# An antibody Fv against a Costars domain protein

Target, a eukaryotic Costars domain-containing protein: MNDDTVTHEISLLVTAMKRMADPQPDGTYKTTFIKIFKDEVLEQQLESLVGTMKAAKKRGIIDFQGQMLLQGAHDNVEVTLKKP

Starting Fv: VH: EVKLHQSGAELVNPGASVKISCKAPGYTSTYYFMEWVKQRPGHGLEWIGEIYTGYGMINYNEKFKDKATFTADTSSNTAYMQLSSLTSDDSAVYYCAKQGLAYWGQGTTVTVSS VL: DIELTQSPSSMYASLGERVTITCKASQDIKKNLNWFQQKPGKSPKTLIYHTSTLRDGVPSRFSGSGSGQDYSLIISSLEFEDMGIYYCLQDYTEPLTFGGGTKLELK

In silico complex, binder last:
């Protein structure tokens, strides 16, 4: 696995968030971790959702509070897709 | 239930290196974060860092970036931490942990002789 | 780095007593606070994630609460098996940091 794979998986995540998350007046998109976790299209596309999300956060593409995302405990953690 | 199995205790000389293994049984996911934690009496618990086994993405605690090196072998479902240039301060119990620190290995005691 | 200050550092309590352990963060950690128990000679065991979510299999006498900088672990009625050291951990930002621990001993 390399940076090209991570970049590709981040692009898939971004596409999915533009589809399922709620657009905001400032041009961002917001949803919850559980909505992303349950998305069937992403499930088929990504090797690991949490890994891709942490990489996207480190690159400033998305934001969410904290460093752990566990189904159940973090279902309601808000995830924001930032403006480019 | 995930049971993480770590390699056995190490007694090593100052200046040497040691490589600790941490084997996880398979999950349905191919890739996961493995966390590494150091425990010394009087110093509590310290997060060393994490490795994402599939991508090789690594996040080190800055305190340990020149001490620890993470690797992983997905074919054997094993993560590794190498500690270099050992000193007495490196004598500790080292844990691997998985899935948001939900599953912990049994610990590996490293003793650096004086 | 975010500092977590646990109080008390150690305590004695009787069976059936309500025990409260606190963890104060040096900044707002937005409920990204977890609790662990470590018994002598054993690995840490996760009790609570994200302030208040109890891990499966953890007895319901354990609960967690808090927000901002101030968090608590509560044992509603202390049992023999609850002896050990309790740690808080913040996962709001890297590096992940632990509290100094609270040693809980039975009278």
């Amino acid at each position: 696995m390399n940076d090209d794979t991570v970049t590709h998986e981040i692009s898939l995540l971004v596409t999915a968030m533009k589809r399922m998350a709620d657009p905001q007046p400032d041009g961002t998109y917001k949803t919850t971790f559980i909505k992303i976790f349950k998305d069937e299209v992403l499930e088929q596309q990504l090797e690991s959702l949490v890994g891709t999300m942490k990489a996207a956060k480190k690159r400033g593409i998305i934001d969410f509070q904290g460093q752990m995302l566990l189904q159940g405990a973090h279902d309601n953690v808000e995830v924001t897709l930032k403006k480019p | 239930e995930v049971k993480l199995h770590q390699s056995g205790a190490e007694l090593v000389n100052p200046g040497a290196s040691v490589k600790i293994s941490c084997k996880a049984p398979g999950y349905t996911s191919t890739y996961y974060f493995m966390e590494w934690v150091k425990q010394r009496p009087g110093h509590g618990l310290e997060w060393i860092g994490e490795i994402y086994t599939g991508y090789g993405m690594i996040n080190y605690n800055e305190k340990f970036k020149d001490k620890a090196t993470f690797t992983a072998d997905t074919s054997s479902n094993t993560a590794y931490m190498q500690l270099s240039s050992l000193t007495s301060d490196d004598s500790a119990v080292y844990y691997c942990a998985k899935q948001g620190l939900a599953y912990w290995g049994q610990g590996t005691t490293v003793t650096v002789s004086s | 780095d975010i500092e977590l200050t646990q109080s008390p550092s150690s305590m004695y309590a009787s069976l059936g007593e309500r025990v409260t352990i606190t963890c104060k963060a040096s900044q707002d950690i937005k409920k990204n606070l977890n609790w662990f128990q470590q018994k002598p000679g054993k690995s840490p065991k996760t009790l609570i994630y994200h302030t208040s979510t109890l891990r499966d299999g953890v007895p319901s006498r354990f609960s967690g609460s808090g927000s901002g900088q101030d968090y608590s672990l509560i044992i509603s009625s202390l049992e023999f098996e609850d002896m050990g050291i309790y740690y808080c951990l913040q996962d709001y930002t890297e590096p992940l940091t632990f509290g100094g621990g609270t040693k809980l001993e039975l009278k």

The site combines helical target residues, including Val6, Glu9, Gly51, Lys54, Ala55 and Lys58, with loop residues at the N-terminus, at Glu47 and Ser48, and from Gln65 onward. In the starting design, VH covers the N-terminus and the stretch from Glu47 to Lys58. VL meets Lys58 and the loop carrying Gln67, Met68, Leu70, Ala73 and His74.

All structures and binding outcomes here come from computation, and none has been measured. Numbering is sequential along each chain. Binder residues are marked VH or VL, and the others belong to the target.

## CDR-H1 and CDR-H2

The first mutant has arginine in place of VH Thr30, lysine in place of VH Glu50 and leucine in place of VH Tyr52. Its predicted binding outlook is strongly negative. In the starting design, VH Glu50 forms a salt bridge with target Lys54, VH Tyr52 lies against Gly51 and hydrogen-bonds to Ser48, and VH Thr30 has no lasting contact. The mutant cannot be placed reliably on the target. Setting one lysine opposite another is a likely cause, though the three changes cannot be separated.

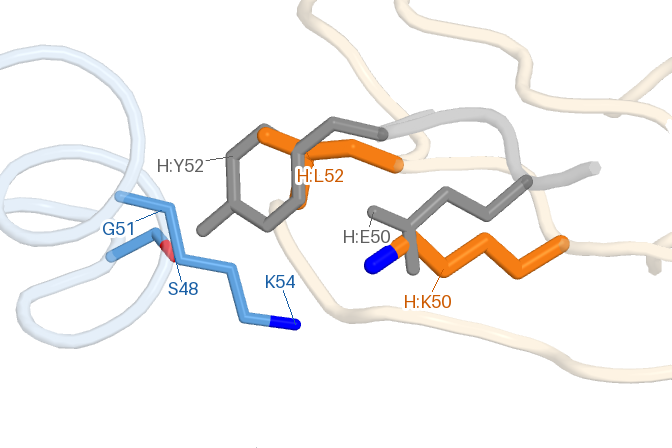
Leucine in place of VH Tyr52 and lysine in place of VH Glu50 near target Ser48, Gly51 and Lys54, with old side chains gray, new ones orange and target residues blue. Here and below, any dashes link polar atoms that lie close in one sampled model; a bond that most other predictions lack is treated as absent in the text.

With lysine in place of VH Tyr31, the modelled interface is plausibly about as stable as before. The tyrosine rests on target Met1 and Glu47. Lysine gives up Met1 but forms a salt bridge with Glu47, while VH Tyr52 loses its hydrogen bond to Ser48. Gains and losses seem to cancel, and the starting design stays.

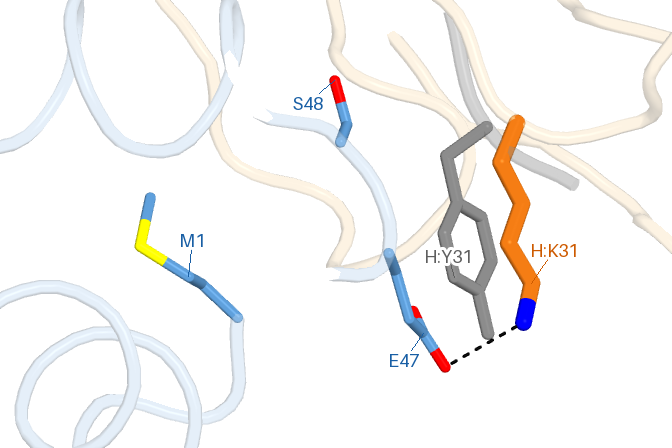
Lysine in place of VH Tyr31, with target Met1, Glu47 and Ser48.

## The VL loops and their VH neighbours

Carrying histidine in place of VL Lys30, aspartate in place of VL Thr53 and leucine in place of VL Thr93, the binder is predicted to interact more weakly than the best design so far. VL Thr53 originally sits against target Ala73, while VL Lys30 and VL Thr93 only graze Gln65 and Gln67. The mutant has no dependable bound structure. A carboxylate beside alanine's methyl group may lose water without gaining a partner, but that is only one possible explanation.

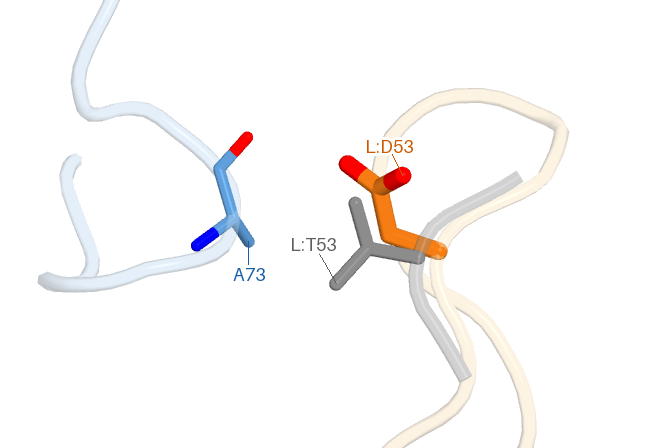
Aspartate in place of VL Thr53, with target Ala73.

If leucine goes in place of VH Tyr31 and aspartate in place of both VL Asn34 and VL Thr53, the best design so far is expected to remain the better binder. The original residues touch target Met1 and Glu47, Met68 (lightly) and Ala73, respectively. Again the placement is uncertain. Both aspartates bring charge toward nonpolar side chains. The one at VL 53 is shared with the previous mutant, which makes it suspect without proving it responsible.

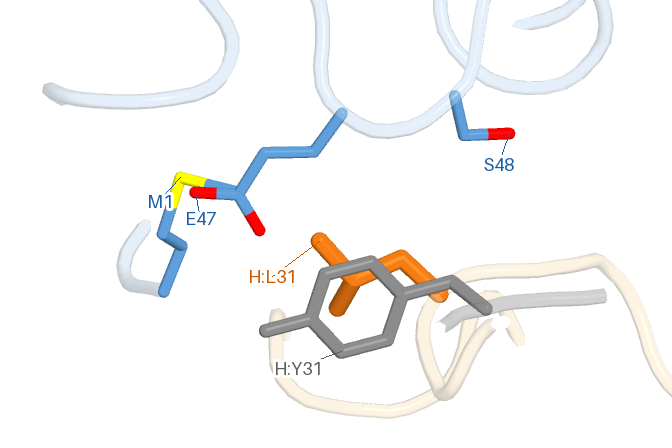
Leucine in place of VH Tyr31, with target Met1, Glu47 and Ser48.

The computed outcome of valine in place of VH Gly100 is a less stable complex. This CDR-H3 glycine just brushes target Met68, and with valine no convincing binding mode emerges. Since the change is made alone, the position itself appears sensitive. There may be no room for a branched side chain, or the short loop may need glycine's backbone freedom.

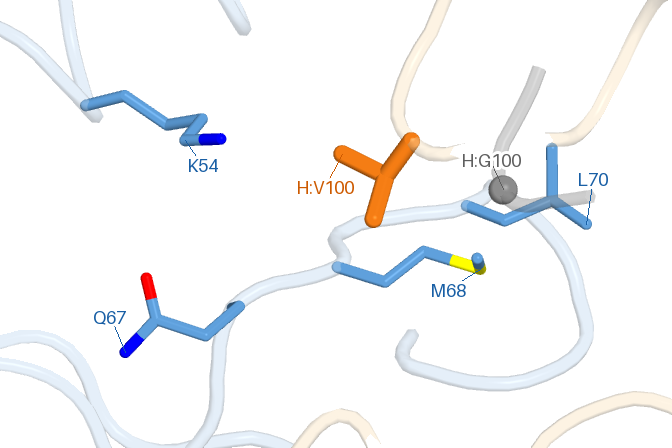
Valine in place of VH Gly100, with target Lys54, Gln67, Met68 and Leu70.

## Around target Lys54, Lys58 and Gln67

For aspartate in place of VH Phe33, tyrosine in place of VL Asp91 and glutamine in place of VL Glu94, the predicted outlook is strongly negative. VH Phe33 normally covers target Gly51 and Lys54. VL Asp91 hydrogen-bonds to the backbone of Gln67 and Met68, and VL Glu94 pairs with Lys58 while leaning on Gln67. The mutant's position on the target is unresolved. It gives up an aromatic surface and both of these acidic groups at once, so the loss cannot be assigned to any one change.

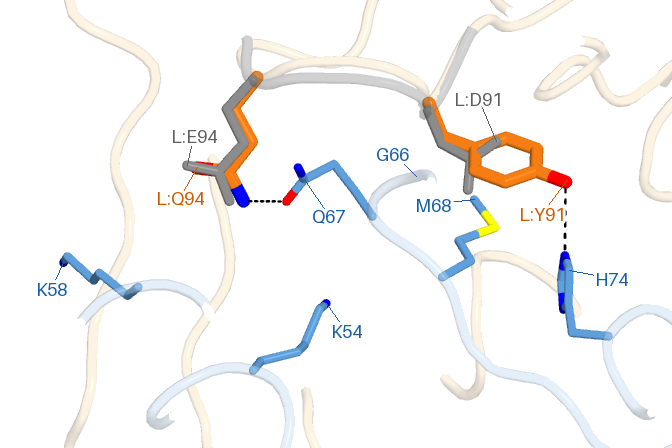
Tyrosine in place of VL Asp91 and glutamine in place of VL Glu94, with target Lys54, Lys58, Gln67 and Met68 among the residues drawn.

After serine goes in place of VH Tyr55 and tryptophan in place of both VH Phe33 and VL Glu94, the modelled interface is plausibly as stable as before. Serine keeps target Val6 but loses the tyrosine's contact with Met1 and hydrogen bond to Glu9. VL Trp94 still meets Gln67 but cannot form the salt bridge with Lys58. VH Trp33 retains the phenylalanine's contacts and adds a hydrogen bond to the Gly51 backbone.

Elsewhere, VH Glu35 gains a salt bridge with Lys54 and VH Tyr31 a backbone hydrogen bond to Ser48. VH Tyr52 trades Ser48 for Val6, and VL Asp91 loses its bond to Met68. This looks like compensation, and the starting design is kept.

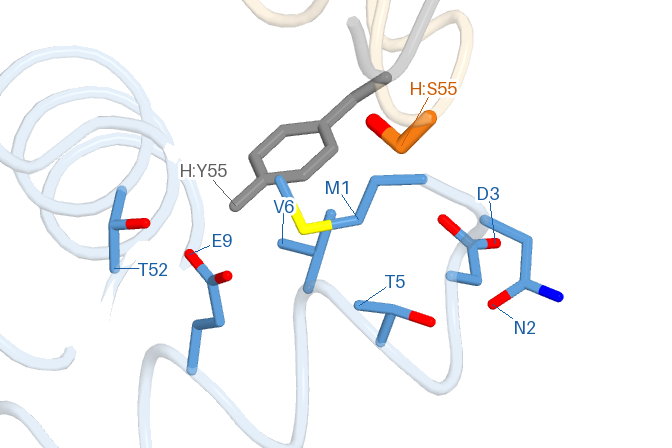
Serine in place of VH Tyr55, with target Met1, Val6, Glu9 and their neighbours.

Carrying histidine in place of VL Pro95, the binder forms a predicted interaction stronger than that of the best design so far. Neither residue has a persistent contact with the target. VL Tyr49 gains contact with Met68, while VH Tyr55 loses Met1 and VL Glu94 stops leaning on Gln67. These shifts do not clearly explain the gain, though removing proline's constraint may let CDR-L3 settle differently. The histidine is carried forward.

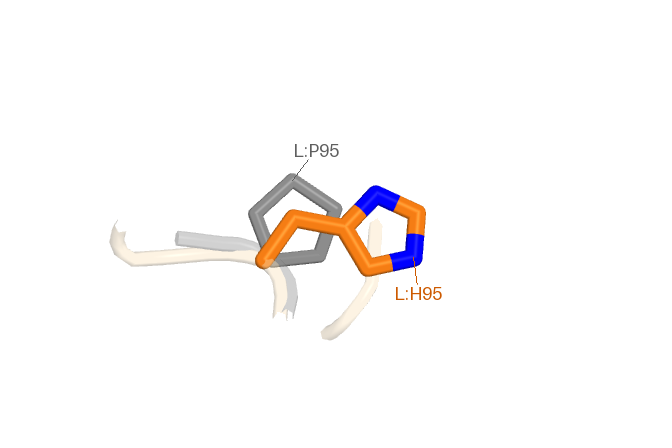
Histidine in place of VL Pro95, with no target residue near enough to draw.

If glutamine goes in place of VH Glu50 and asparagine in place of VL Asp91, the best design so far is expected to be the better binder by a wide margin. Both changes keep roughly the same shape while removing a negative charge, and the mutant finds no reliable placement. Glutamine cannot reproduce the salt bridge with target Lys54. Asparagine may be a poorer hydrogen-bond acceptor for the backbone of Gln67 and Met68. At least one of these carboxylates therefore seems important.

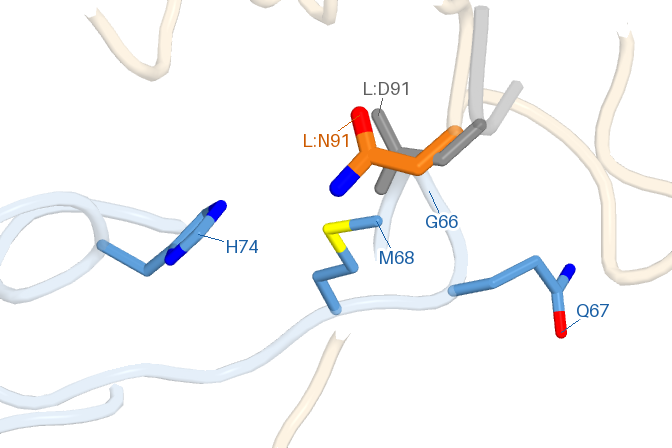
Asparagine in place of VL Asp91, overlaid on the earlier design's pose, with target Gly66, Gln67, Met68 and His74.

## CDR-H2 and the surrounding loops

The computed outcome of phenylalanine in place of VH Tyr52 and tyrosine in place of VH Gly56 is a more stable complex. By this stage VH Tyr52 lies against target Ser48 and Gly51 without a hydrogen bond, so its hydroxyl is probably dispensable. Phenylalanine keeps both contacts and also reaches Met1. The glycine at VH 56 skims Asn2, and its replacement has no consistent contact in this model. Nearby, VH Gly54 gains a backbone-to-backbone hydrogen bond with Met1. Both changes are kept, with their separate contributions unknown.

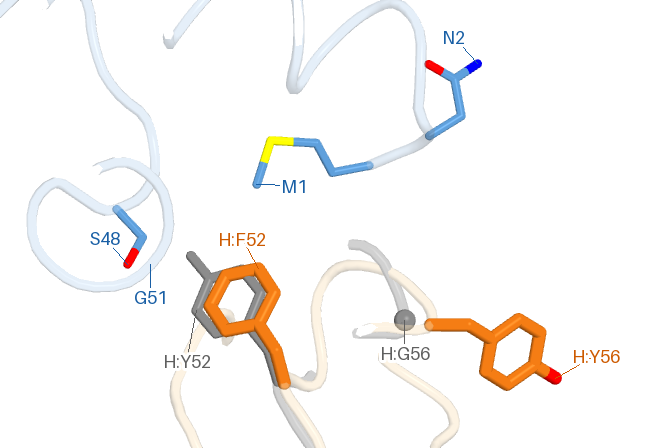
Phenylalanine in place of VH Tyr52 and tyrosine in place of VH Gly56, with target Met1, Asn2, Ser48 and Gly51.

For proline in place of VL His95, a return to the original residue, the predicted outlook is negative. The position still makes no lasting contact. VL Tyr92 gains a backbone hydrogen bond to target Gln67, but VL Asp91 loses one of its bonds to that residue, VL Tyr49 leaves Met68, and VH Gly54 loses its bond to Met1. Histidine is thus favored in two backgrounds, probably through an indirect effect, and it stays.

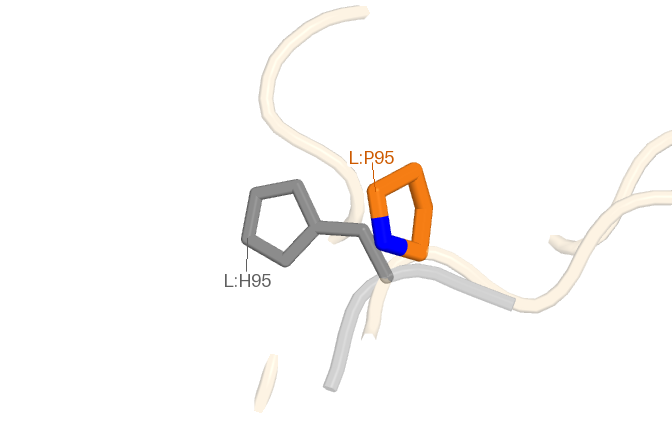
Proline in place of VL His95, with no target residue near enough to draw.

With tyrosine in place of VH Phe33, phenylalanine in place of VH Gly54 and isoleucine in place of VH Met57, the modelled interface is plausibly less stable. Either ring at VH 33 rests on target Lys54. VH Phe54 touches Asn2, but the glycine's hydrogen bond to Met1 is gone. Methionine stretches across Lys54, Ala55 and Lys58, whereas the shorter, branched isoleucine hardly reaches Ala55. The lost bond and reduced helix coverage could both contribute, and none of the changes is kept.

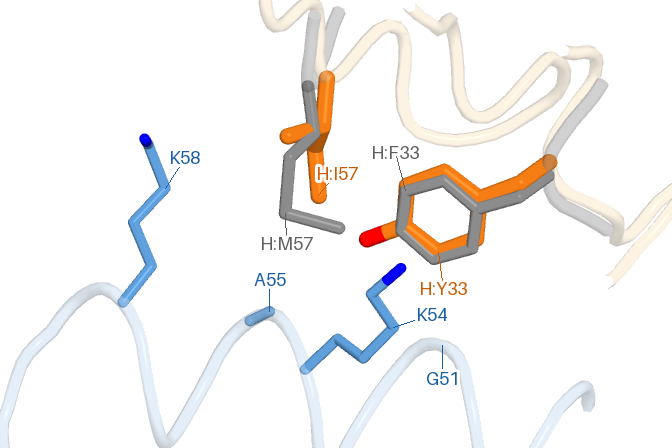
Isoleucine in place of VH Met57 and tyrosine in place of VH Phe33, with target Gly51, Lys54, Ala55 and Lys58.

Carrying lysine in place of VH Tyr31, arginine in place of VH Gly54 and asparagine in place of VL Thr93, the binder is predicted to interact more strongly than the best design so far. Arginine exchanges the glycine's hydrogen bond for side-chain contact with target Met1 and salt bridges with Glu9 and Glu47. VH Lys31 trades the tyrosine's contacts with Met1 and Glu47 for a backbone hydrogen bond to Ser48, and VH Tyr55 gains Thr52. VL 93 remains at the fringe of Gln67. The lysine alone made little difference earlier, so arginine's fit to the acidic patch is an attractive explanation, though it is not isolated. All three changes go forward.

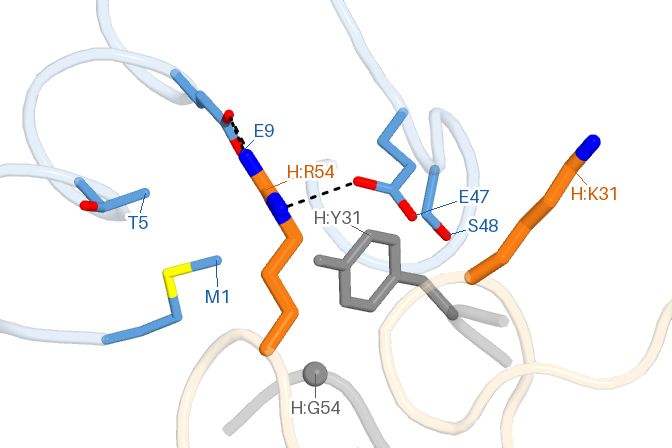
Arginine in place of VH Gly54 and lysine in place of VH Tyr31, with target Met1, Thr5, Glu9, Glu47 and Ser48.

If serine goes in place of both VH Thr53 and VL Leu33, and threonine in place of VL Lys31, the best design so far is expected to be outperformed. None of these positions holds a contact with the target before or after, and the only difference elsewhere is that VH Met57 leaves Lys54. The contacts do not account for the improvement. The three changes are kept.

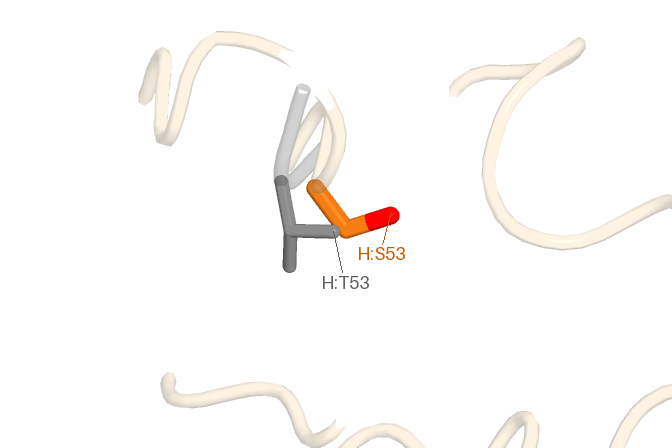
Serine in place of VH Thr53, with no target residue near enough to draw.

The computed outcome of tryptophan in place of VH Lys31 is a complex of about the same stability. Both residues lie against target Glu47 and hydrogen-bond to Ser48 through their backbone, which may explain why such different side chains serve equally well. VH Arg54 regains a salt bridge with Glu47 that is absent from the preceding model, without a clear benefit. Lysine stays.

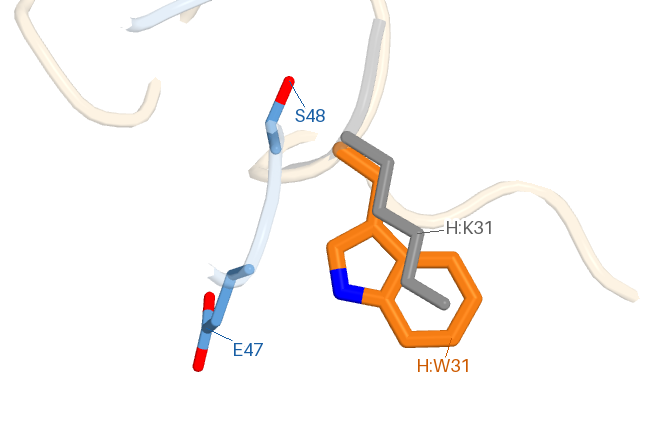
Tryptophan in place of VH Lys31, with target Glu47 and Ser48.

For tyrosine in place of VH Glu50 and methionine in place of VH Arg54, the predicted outlook is negative. Tyrosine only grazes target Lys54, where glutamate forms a salt bridge. Methionine keeps the contact with Glu47 but loses arginine's salt bridge with Glu9 and backbone hydrogen bond to Asn2. Hydrogen bonds from VH Thr30 to Glu47 and VH Asn59 to Lys58 also disappear, as does the contact of VL Asn34 with Met68. VH Lys31 now pairs with Glu47 and VH Phe33 reaches Gly51, but these apparently do not make up for the losses. Neither change is kept.

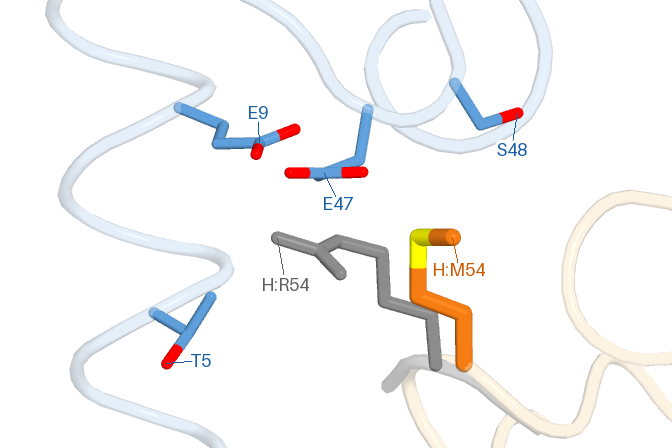
Methionine in place of VH Arg54, with target Thr5, Glu9, Glu47 and Ser48.

## The whole interface

The best design overall carries Lys31, Phe52, Ser53, Arg54 and Tyr56 in VH, and Thr31, Ser33, Asn93 and His95 in VL. It is predicted to bind far better than the starting design, with a confidently modelled interface in which VH Tyr56 now touches target Met1.

Final Fv: VH: EVKLHQSGAELVNPGASVKISCKAPGYTSTKYFMEWVKQRPGHGLEWIGEIFSRYYMINYNEKFKDKATFTADTSSNTAYMQLSSLTSDDSAVYYCAKQGLAYWGQGTTVTVSS VL: DIELTQSPSSMYASLGERVTITCKASQDIKTNSNWFQQKPGKSPKTLIYHTSTLRDGVPSRFSGSGSGQDYSLIISSLEFEDMGIYYCLQDYNEHLTFGGGTKLELK

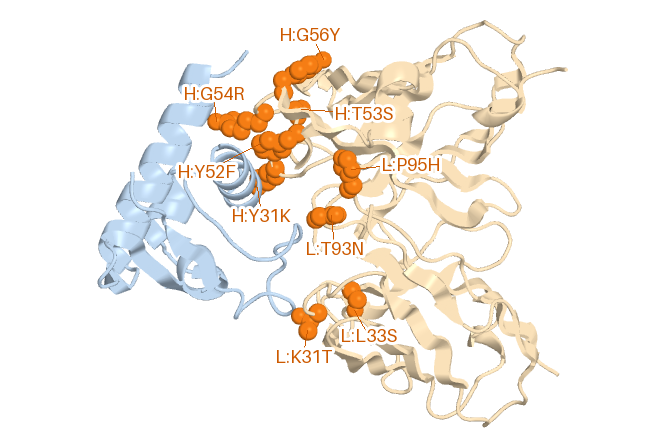
The final complex, with the target pale blue, the binder pale orange and side chains that differ from the start as orange spheres.

The predictions favor matching the target's charges: glutamate at VH 50 opposite Lys54, and arginine at VH 54 beside Glu9 and Glu47. They also favor aspartate at VL 91 against the backbone of Gln67 and Met68. Every mutant that replaces VH Glu50 or VL Asp91 fares worse, though always with other changes present.

Around these polar contacts, the models favor aromatic rings at VH 33 and VH 52 over target Lys54, Ser48 and Gly51, and a long, flexible methionine at VH 57 against Ala55. VH Tyr55 bonds to Glu9 and Thr52, and VL Glu94 pairs with Lys58, although both can be replaced in a mutant that gains other contacts. VL Tyr49 and VL His50 cover the loop from Met68 to His74. VH 31 accepts tyrosine, lysine or tryptophan, while VL 95 favors histidine over proline despite lying off the contact surface.

The predictions argue against valine at VH 100 and against removing the carboxylates at VH 50 and VL 91. More tentatively, they disfavor new negative charge beside target Met68 or Ala73.